# Side-chain chemistry at the interface of a minibinder with RadC

A surface rich in charged side chains poses a chemical problem for a binder. Water already solvates those groups well, so any that become buried need a partner of suitable charge and geometry, while the nonpolar patches between them need a close fit. The site considered here, on the DNA repair protein RadC from Lactobacillaceae, was of this kind, with acids and lysines interspersed among leucines and aromatic rings.

Target sequence, possibly a single domain of the protein: MKKMAKRVSCVSVKLVKEGGFLYKDRVCDTSLSAYDLFAKIIEDKPDEHLIVACLNTKSEPVNVSIISIGSVTEAQVFARSVIRNALLSNSTSVIIAHNHPSGDPTPSKQDINFTKELKQACEYMRIRFFDHLIIGSSGKFISLREQREEIFI

Starting 66-residue minibinder: SDREEILRMARSMLAKAQRGRTSLRRELAAAQRQGPSSGRDKQIRFLRQFLAGAALRIARYREILQ

Predicted structure:
Amino acid sequence: MKKMAKRVSCVSVKLVKEGGFLYKDRVCDTSLSAYDLFAKIIEDKPDEHLIVACLNTKSEPVNVSIISIGSVTEAQVFARSVIRNALLSNSTSVIIAHNHPSGDPTPSKQDINFTKELKQACEYMRIRFFDHLIIGSSGKFISLREQREEIFI
Amino acid sequence: SDREEILRMARSMLAKAQRGRTSLRRELAAAQRQGPSSGRDKQIRFLRQFLAGAALRIARYREILQ
Repeated sequence: MKKMAKRVSCVSVKLVKEGGFLYKDRVCDTSLSAYDLFAKIIEDKPDEHLIVACLNTKSEPVNVSIISIGSVTEAQVFARSVIRNALLSNSTSVIIAHNHPSGDPTPSKQDINFTKELKQACEYMRIRFFDHLIIGSSGKFISLREQREEIFI
Repeated sequence: SDREEILRMARSMLAKAQRGRTSLRRELAAAQRQGPSSGRDKQIRFLRQFLAGAALRIARYREILQ
């Protein structure tokens, strides 16, 4: 029996607001202001969480979203998700963070590789990739823009 | 109210930053008592950097609460 036609779905895609909070700094333009944005959400999580903030042209966060929970093993998949959320937000900039449940914010090789891949994807899409924070415990964090500035040039 | 939410957040973040600073001070003291090595020296540089950040956060949250 031959197939006569393919059923093709019509869909739309949008972000769904799930809540909100106040951000005292208003502008997210330093590693300290970025730490304050993300740390209350992910610093104490028992698993790795990758989080993105989409920023407007004034560098104000318009939303945050958790992209991944668990080990980051497929960097290309997560870069797509960051870009998707920025595009759906009509945002011109992103900043990302993830936590290390061990408390040690030292970047892994995979963290560096993901950061490089995301930088390339963002450049292609004309999205400014401001920084990638790695959040440990007890206020420890590393800014990859500060530690590996060459990635963000 | 937005003011009440900001003050509640600032009090929580101040307490967390103060606890983190106490932990970092202990780690620094322990690291300073170890024998010299490049690994220890790198650890001390990072701990001092984290302590400077904690001081700035504590000062900012205290200012919000004034």

The binder met the target with two helices. At each step a script applied mutations to the baseline, the best design up to that point, giving a ranked series of variants. All structures and outcomes were computational predictions, and none was checked by experiment.

## The target's strand and acidic pair

In step 1, F46R with F50L was predicted to be deleterious. In the starting design, binder Phe50 lay against target Lys140 and Phe141, while binder Phe46 grazed target Ile142 and Gln147. The variant could not be placed reliably on the target. Removing two aromatic rings from the second helix may have loosened its fit to the strand, but the two effects could not be separated.

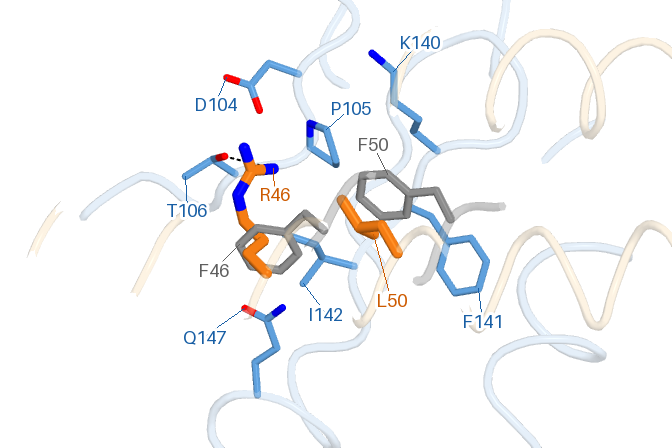
F46R and F50L near target Pro105, Lys140, Phe141 and Ile142, with old side chains in gray, new ones in orange and target residues in blue. The close-ups each come from a single predicted structure, whose polar contacts are dashed; a bond that most other predictions lack is treated as absent in the text.

Step 2, F50H alone, was predicted to be neutral and was not retained. Binder His50 stayed against target Lys140 and Phe141 and added a hydrogen bond to the backbone of the latter. Binder Phe46 settled against target Pro105, Lys140 and Ile142, whereas binder Leu56 left target Leu32. These gains and losses may have offset one another.

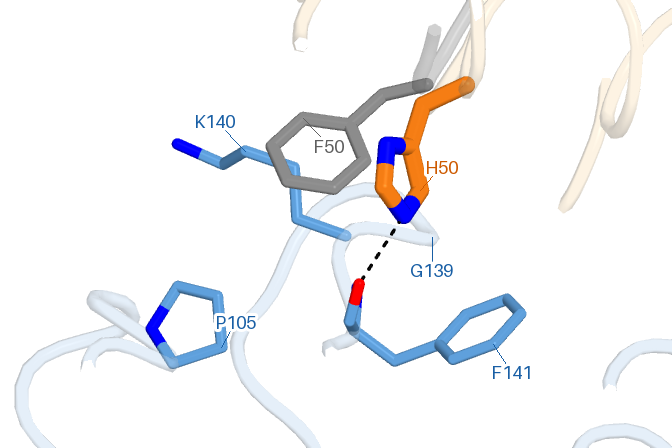
F50H beside target Pro105, Gly139, Lys140 and Phe141.

The K16Y and L47W variant of step 3 was inferior by the score. Binder Lys16, on the first helix, had formed salt bridges with the target's acidic pair, Glu43 and Asp44, and binder Leu47 had only skimmed target Lys140. No dependable complex emerged. Loss of the positive charge was a plausible cause, although the bulk of tryptophan could also have contributed.

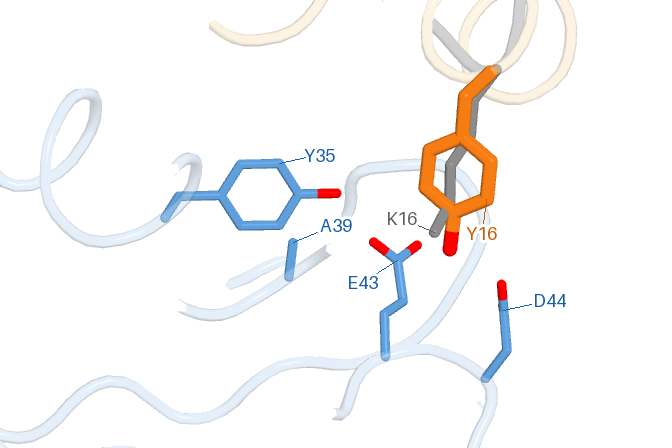
K16Y, overlaid on the earlier design's pose, with target Tyr35, Ala39, Glu43 and Asp44.

Step 4 combined I6E with K16R; the variant was far superior by the score and became the baseline. Binder Arg16 kept the salt bridges to target Glu43 and Asp44, while binder Glu6 largely gave up the contact that isoleucine had made with target Leu22. Binder Met13 and Tyr61 gained packing against target Lys40 and Asp36, respectively, and binder Asp2 and Phe50 lost theirs against target Leu22 and Phe141. Arginine's broad guanidinium group may have served two carboxylates better than lysine's single amine, but neither mutation was examined alone.

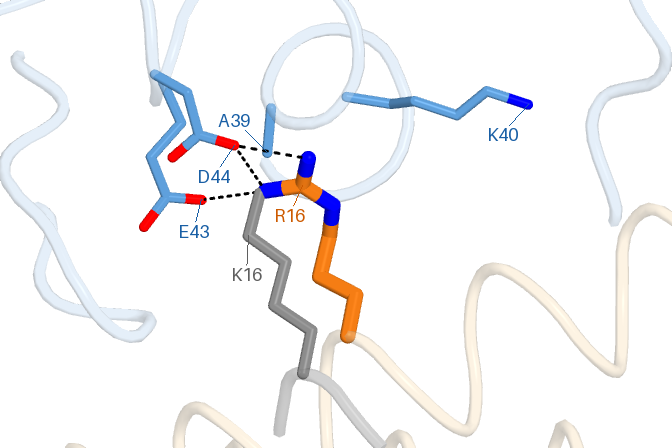
K16R with target Ala39, Lys40, Glu43 and Asp44.

R16W, in step 5, was predicted to be strongly deleterious. Tryptophan removed the binder's charge opposite target Glu43 and Asp44, and the binding mode became uncertain. As a single mutation, it showed that position 16 mattered in its own right, probably because a large neutral ring could not satisfy the two acids.

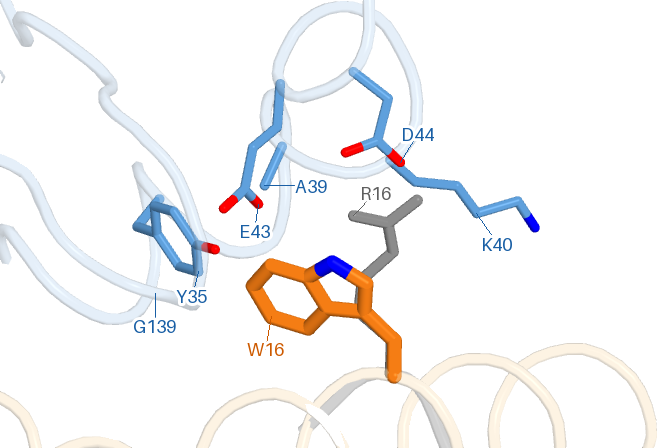
R16W, superimposed on the earlier design's pose, among target Tyr35, Lys40, Glu43 and Asp44.

With R16K and G20Q, the step 6 variant was predicted to bind worse. Binder Lys16 still bridged both acids. Binder Gln20, replacing a glycine that scarcely reached target Ser138, hydrogen-bonded to target Tyr35 and Glu43 and rested against target Ser138 and Gly139. Despite these and other gains, binder Met13 lost its contact with target Lys40, binder Ser23 its hydrogen bond to target Ser138, and binder Arg57 its salt bridge to target Asp36. New local bonds thus did not guarantee a better interface.

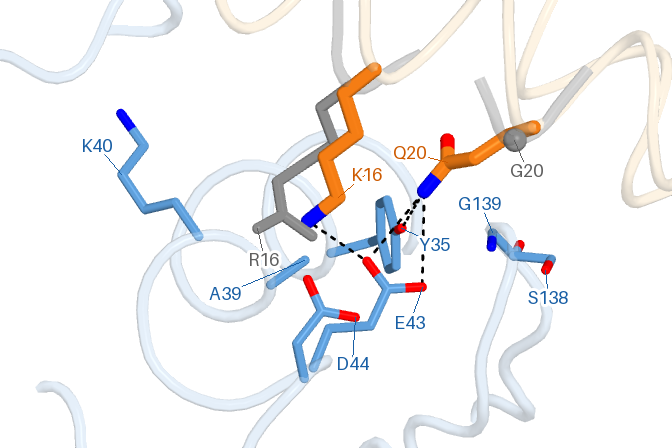
R16K and G20Q with target Tyr35, Glu43, Asp44, Ser138 and Gly139.

Step 7, L24R with F50Q, was far inferior by the score. Binder Leu24 and Phe50, one from each helix, had both leaned on target Lys140, a side chain that is hydrocarbon for most of its length. The variant had no well-defined placement. Polar replacements presumably spoiled this nonpolar cover, and the arginine may also have repelled the lysine.

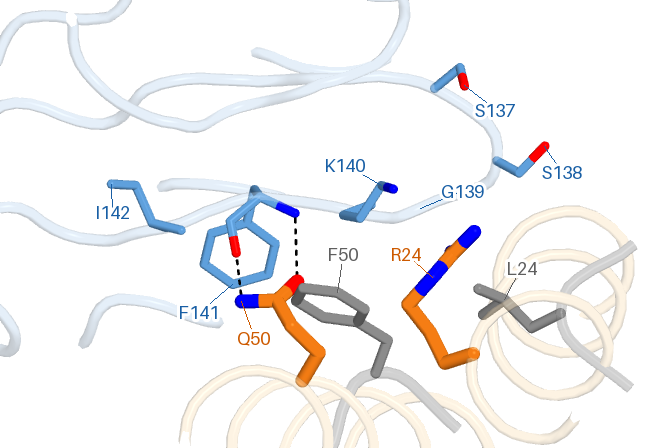
L24R and F50Q around target Ser138, Gly139, Lys140 and Phe141.

## The target's helix and adjoining loop

In step 8, E27D with R57H was predicted to be highly deleterious. Binder Glu27 had formed a salt bridge with target Lys140, and binder Arg57 had stretched along target Leu32, Tyr35 and Asp36, pairing with the aspartate. Modelling gave no trustworthy arrangement for the variant. Both replacements were shorter and histidine is mostly uncharged, so either ion pair could have failed.

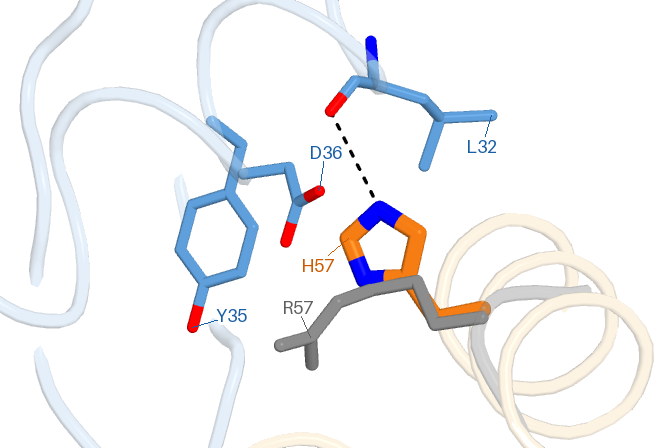
R57H facing target Leu32, Tyr35 and Asp36.

The step 9 variant, carrying R57E and Y61W, was predicted to bind much worse. Both original residues had engaged target Asp36, binder Arg57 through a salt bridge and binder Tyr61 through a hydrogen bond. The variant's position on the target was unresolved, but an acid facing the aspartate, together with loss of the tyrosine hydroxyl, offered a likely explanation.

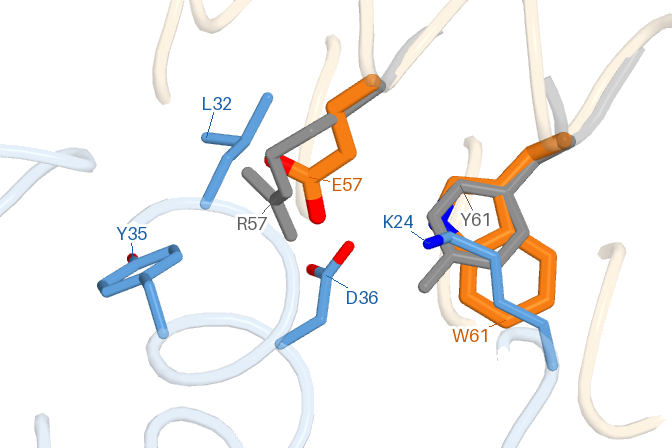
R57E and Y61W, overlaid on the earlier design's pose, with target Lys24, Leu32, Tyr35 and Asp36.

Step 10 introduced E5F, which was far inferior by the score. Binder Glu5 had rested on target Leu22 in the loop, and with phenylalanine no convincing complex was obtained. A nonpolar ring would ordinarily suit a leucine neighbour, so the contacts did not explain this result.

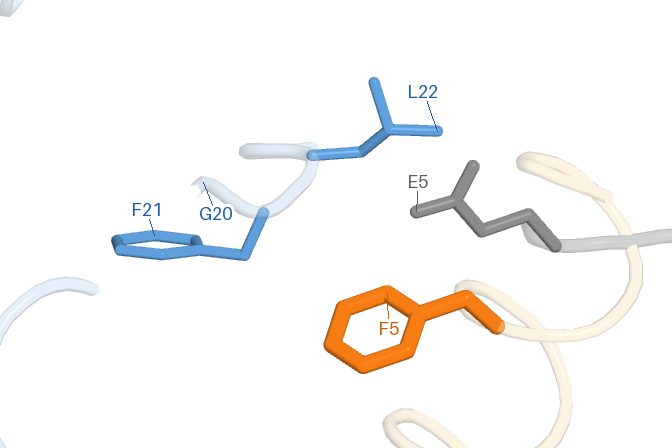
E5F next to target Gly20, Phe21 and Leu22.

## The strand backbone and the charges around the helix

Step 11 applied F50H to the baseline containing Glu6 and Arg16; here it was predicted to be beneficial and was carried forward. Binder Phe50 had contacted only target Lys140, whereas His50 also lay against target Phe141 and hydrogen-bonded to its backbone. Binder Phe46 gained contact with target Lys140 as well. An imidazole offers both a flat face and polar nitrogens, a useful combination beside a strand. Unlike in step 2, the mutation restored a missing contact without costing binder Leu56 its own, which may explain why its value depended on the background.

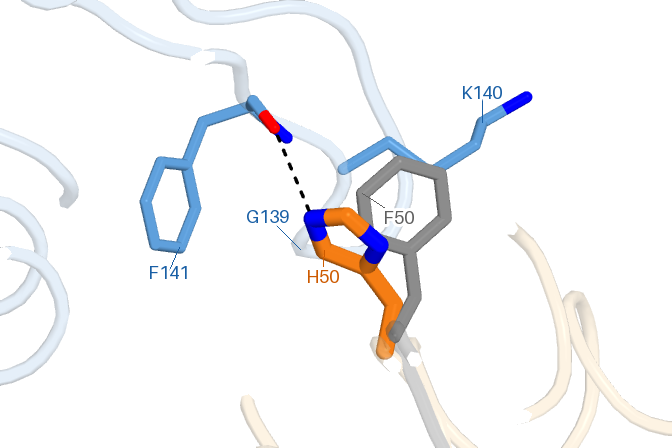
F50H alongside target Gly139, Lys140 and Phe141.

M9E with R16K, in step 12, was inferior by the score. Binder position 9 exchanged packing against target Lys24 for a salt bridge with target Lys40, and binder Lys16 remained paired with both acids. On the second helix, however, binder Leu56 parted from target Leu32 and binder Arg57 from target Asp36. As in step 6, a return to lysine coincided with loss of the Arg57 salt bridge, though each time a second mutation obscured the cause.

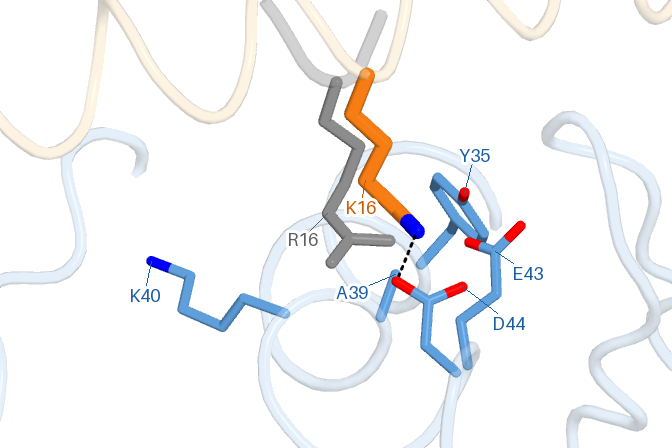
R16K with target Tyr35, Lys40, Glu43 and Asp44.

In step 13, Y61D alone was predicted to be strongly deleterious. Binder Tyr61 had nestled against target Lys24 and Asp36 and hydrogen-bonded to the latter. Aspartate replaced these interactions with a salt bridge to target Lys24, while binder Arg57 lost its bridge to target Asp36 and binder Arg60 its packing against target Lys24. The new ion pair apparently could not compensate for losing the ring and disturbing the surrounding network.

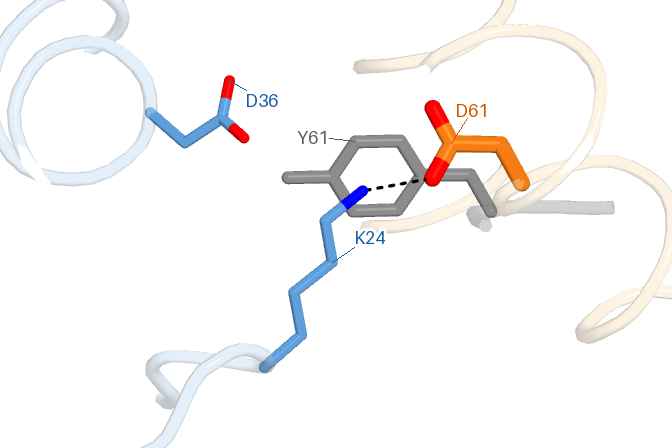
Y61D with target Lys24 and Asp36.

Step 14 paired F46I with G53F, and the variant was predicted to bind far worse. Binder Phe46 had lain against target Lys140, and binder Gly53 had made marginal contact with target Leu32. The modelled complex was too uncertain to interpret. A phenyl ring may not have fitted where glycine had been, or isoleucine may have covered the strand poorly.

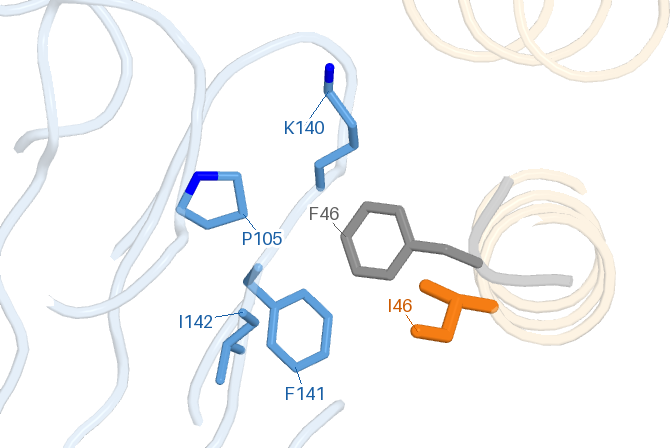
F46I near target Pro105, Lys140, Phe141 and Ile142.

The combination of S12G and R16H in step 15 was far inferior by the score. Binder Ser12 had hydrogen-bonded to target Lys40, whereas glycine made no persistent contact. Binder His16 hydrogen-bonded to target Tyr35 and Glu43 but formed no salt bridge with the acidic pair. Neutral hydrogen bonds were probably a poor substitute for charge, and glycine may also have destabilized the helix.

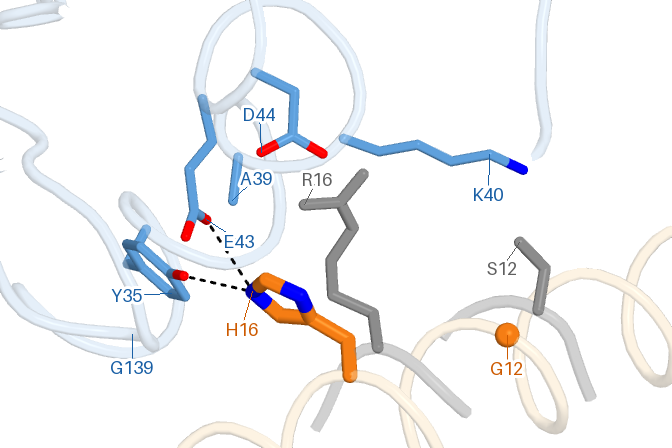
S12G and R16H with target Tyr35, Lys40, Glu43 and Asp44.

Step 16, L47A with Y61H, was predicted to be highly deleterious, and the binder's orientation could not be established. Histidine may have been too short to reproduce the hydrogen bond from binder Tyr61 to target Asp36. Binder Leu47 had only brushed target Lys140, but trimming it could have affected the binder's own fold.

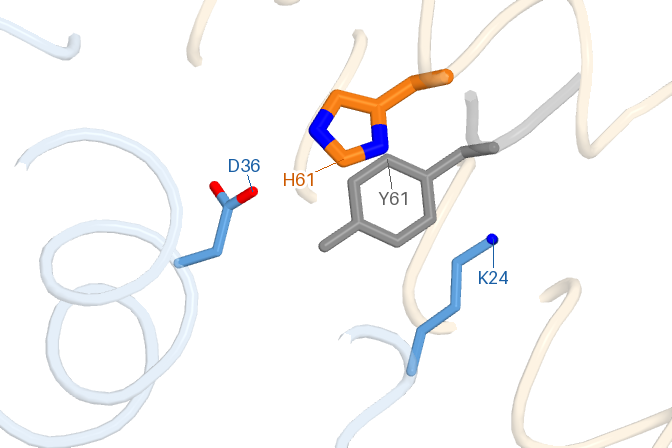
Y61H beside target Lys24 and Asp36.

## The loops flanking the site

In step 17, S23Q with R60K was superior by the score, and both mutations entered the baseline. Binder Gln23 rested against target Ser138, which serine had only grazed. Binder Arg60 had paired with target Asp25 while lying close to the like charge of target Lys24. Lysine in its place lay against both residues and formed salt bridges with target Asp25 and Asp36. Binder Met9 also gained contact with target Leu22. Better charge pairing, the longer reach of glutamine, or both could have accounted for the gain.

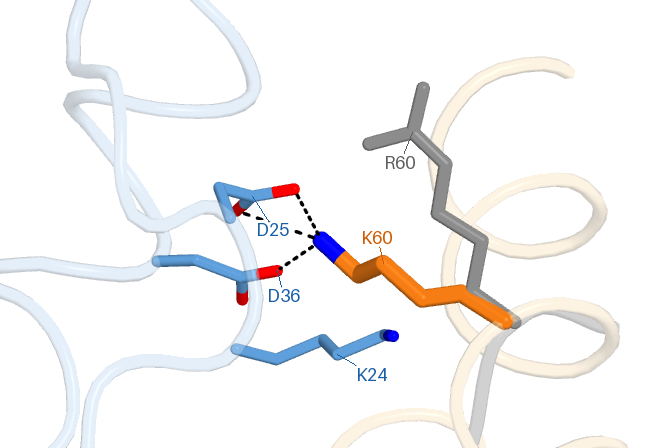
R60K among target Lys24, Asp25 and Asp36.

The R16F and H50Q variant of step 18 was predicted to bind much worse. Binder Phe16 fitted against target Tyr35, Ala39, Lys40 and Glu43, but the salt bridges to the acidic pair were gone. Binder Gln50 kept the hydrogen bond to the backbone of target Phe141 while losing its packing against that residue. The contributions were not separable, although the result agreed with those for the other ring side chains tried at binder position 16.

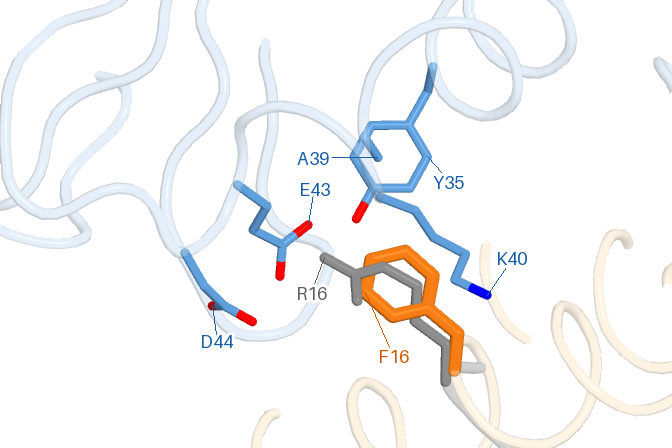
R16F with target Tyr35, Ala39, Lys40, Glu43 and Asp44.

## The interface as a whole

The best design was that of step 17, which carried I6E, K16R, S23Q, F50H and R60K. It was far superior to the starting design by the score, and its interface was predicted with confidence.

Its sequence: SDREEELRMARSMLARAQRGRTQLRRELAAAQRQGPSSGRDKQIRFLRQHLAGAALRIAKYREILQ

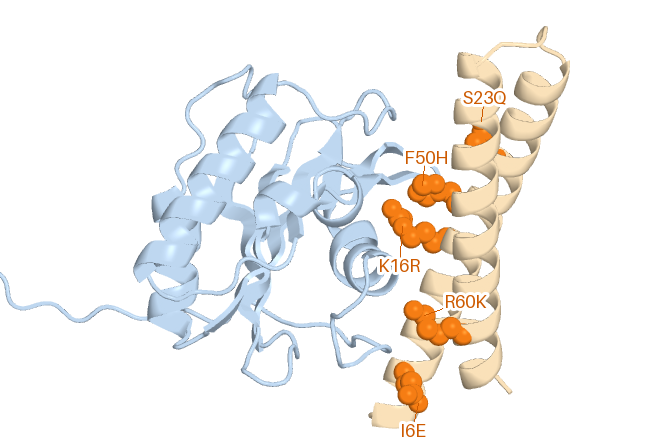
The whole final complex, with the target in pale blue, the binder in pale orange and side chains that differ from the start as orange spheres.

The predictions favored positive charges matched to the target's acids. At binder position 16, opposite target Glu43 and Asp44, the best variants carried arginine, although its advantage over lysine was never isolated. Around target Asp36, they carried the long cation of binder Arg57 and the ring and hydroxyl of binder Tyr61. Binder Lys60, which also reached target Asp25, was favored jointly with binder Gln23 beside target Ser138.

At the strand, the predictions favored surrounding target Lys140 with nonpolar binder Leu24 and Phe46 and acidic binder Glu27. Binder position 50 was best served, in the improved background, by histidine, which could both pack and hydrogen-bond to the backbone of target Phe141.

The clearest changes to avoid in the binder were tryptophan at position 16, aspartate at 61 and phenylalanine at 5, each strongly disfavored alone. Paired mutations also argued against other neutral rings at 16, removing or reversing the charge at 57, and stripping the nonpolar cover from target Lys140. Variants that gained a new contact while giving up an established salt bridge were consistently predicted to bind worse.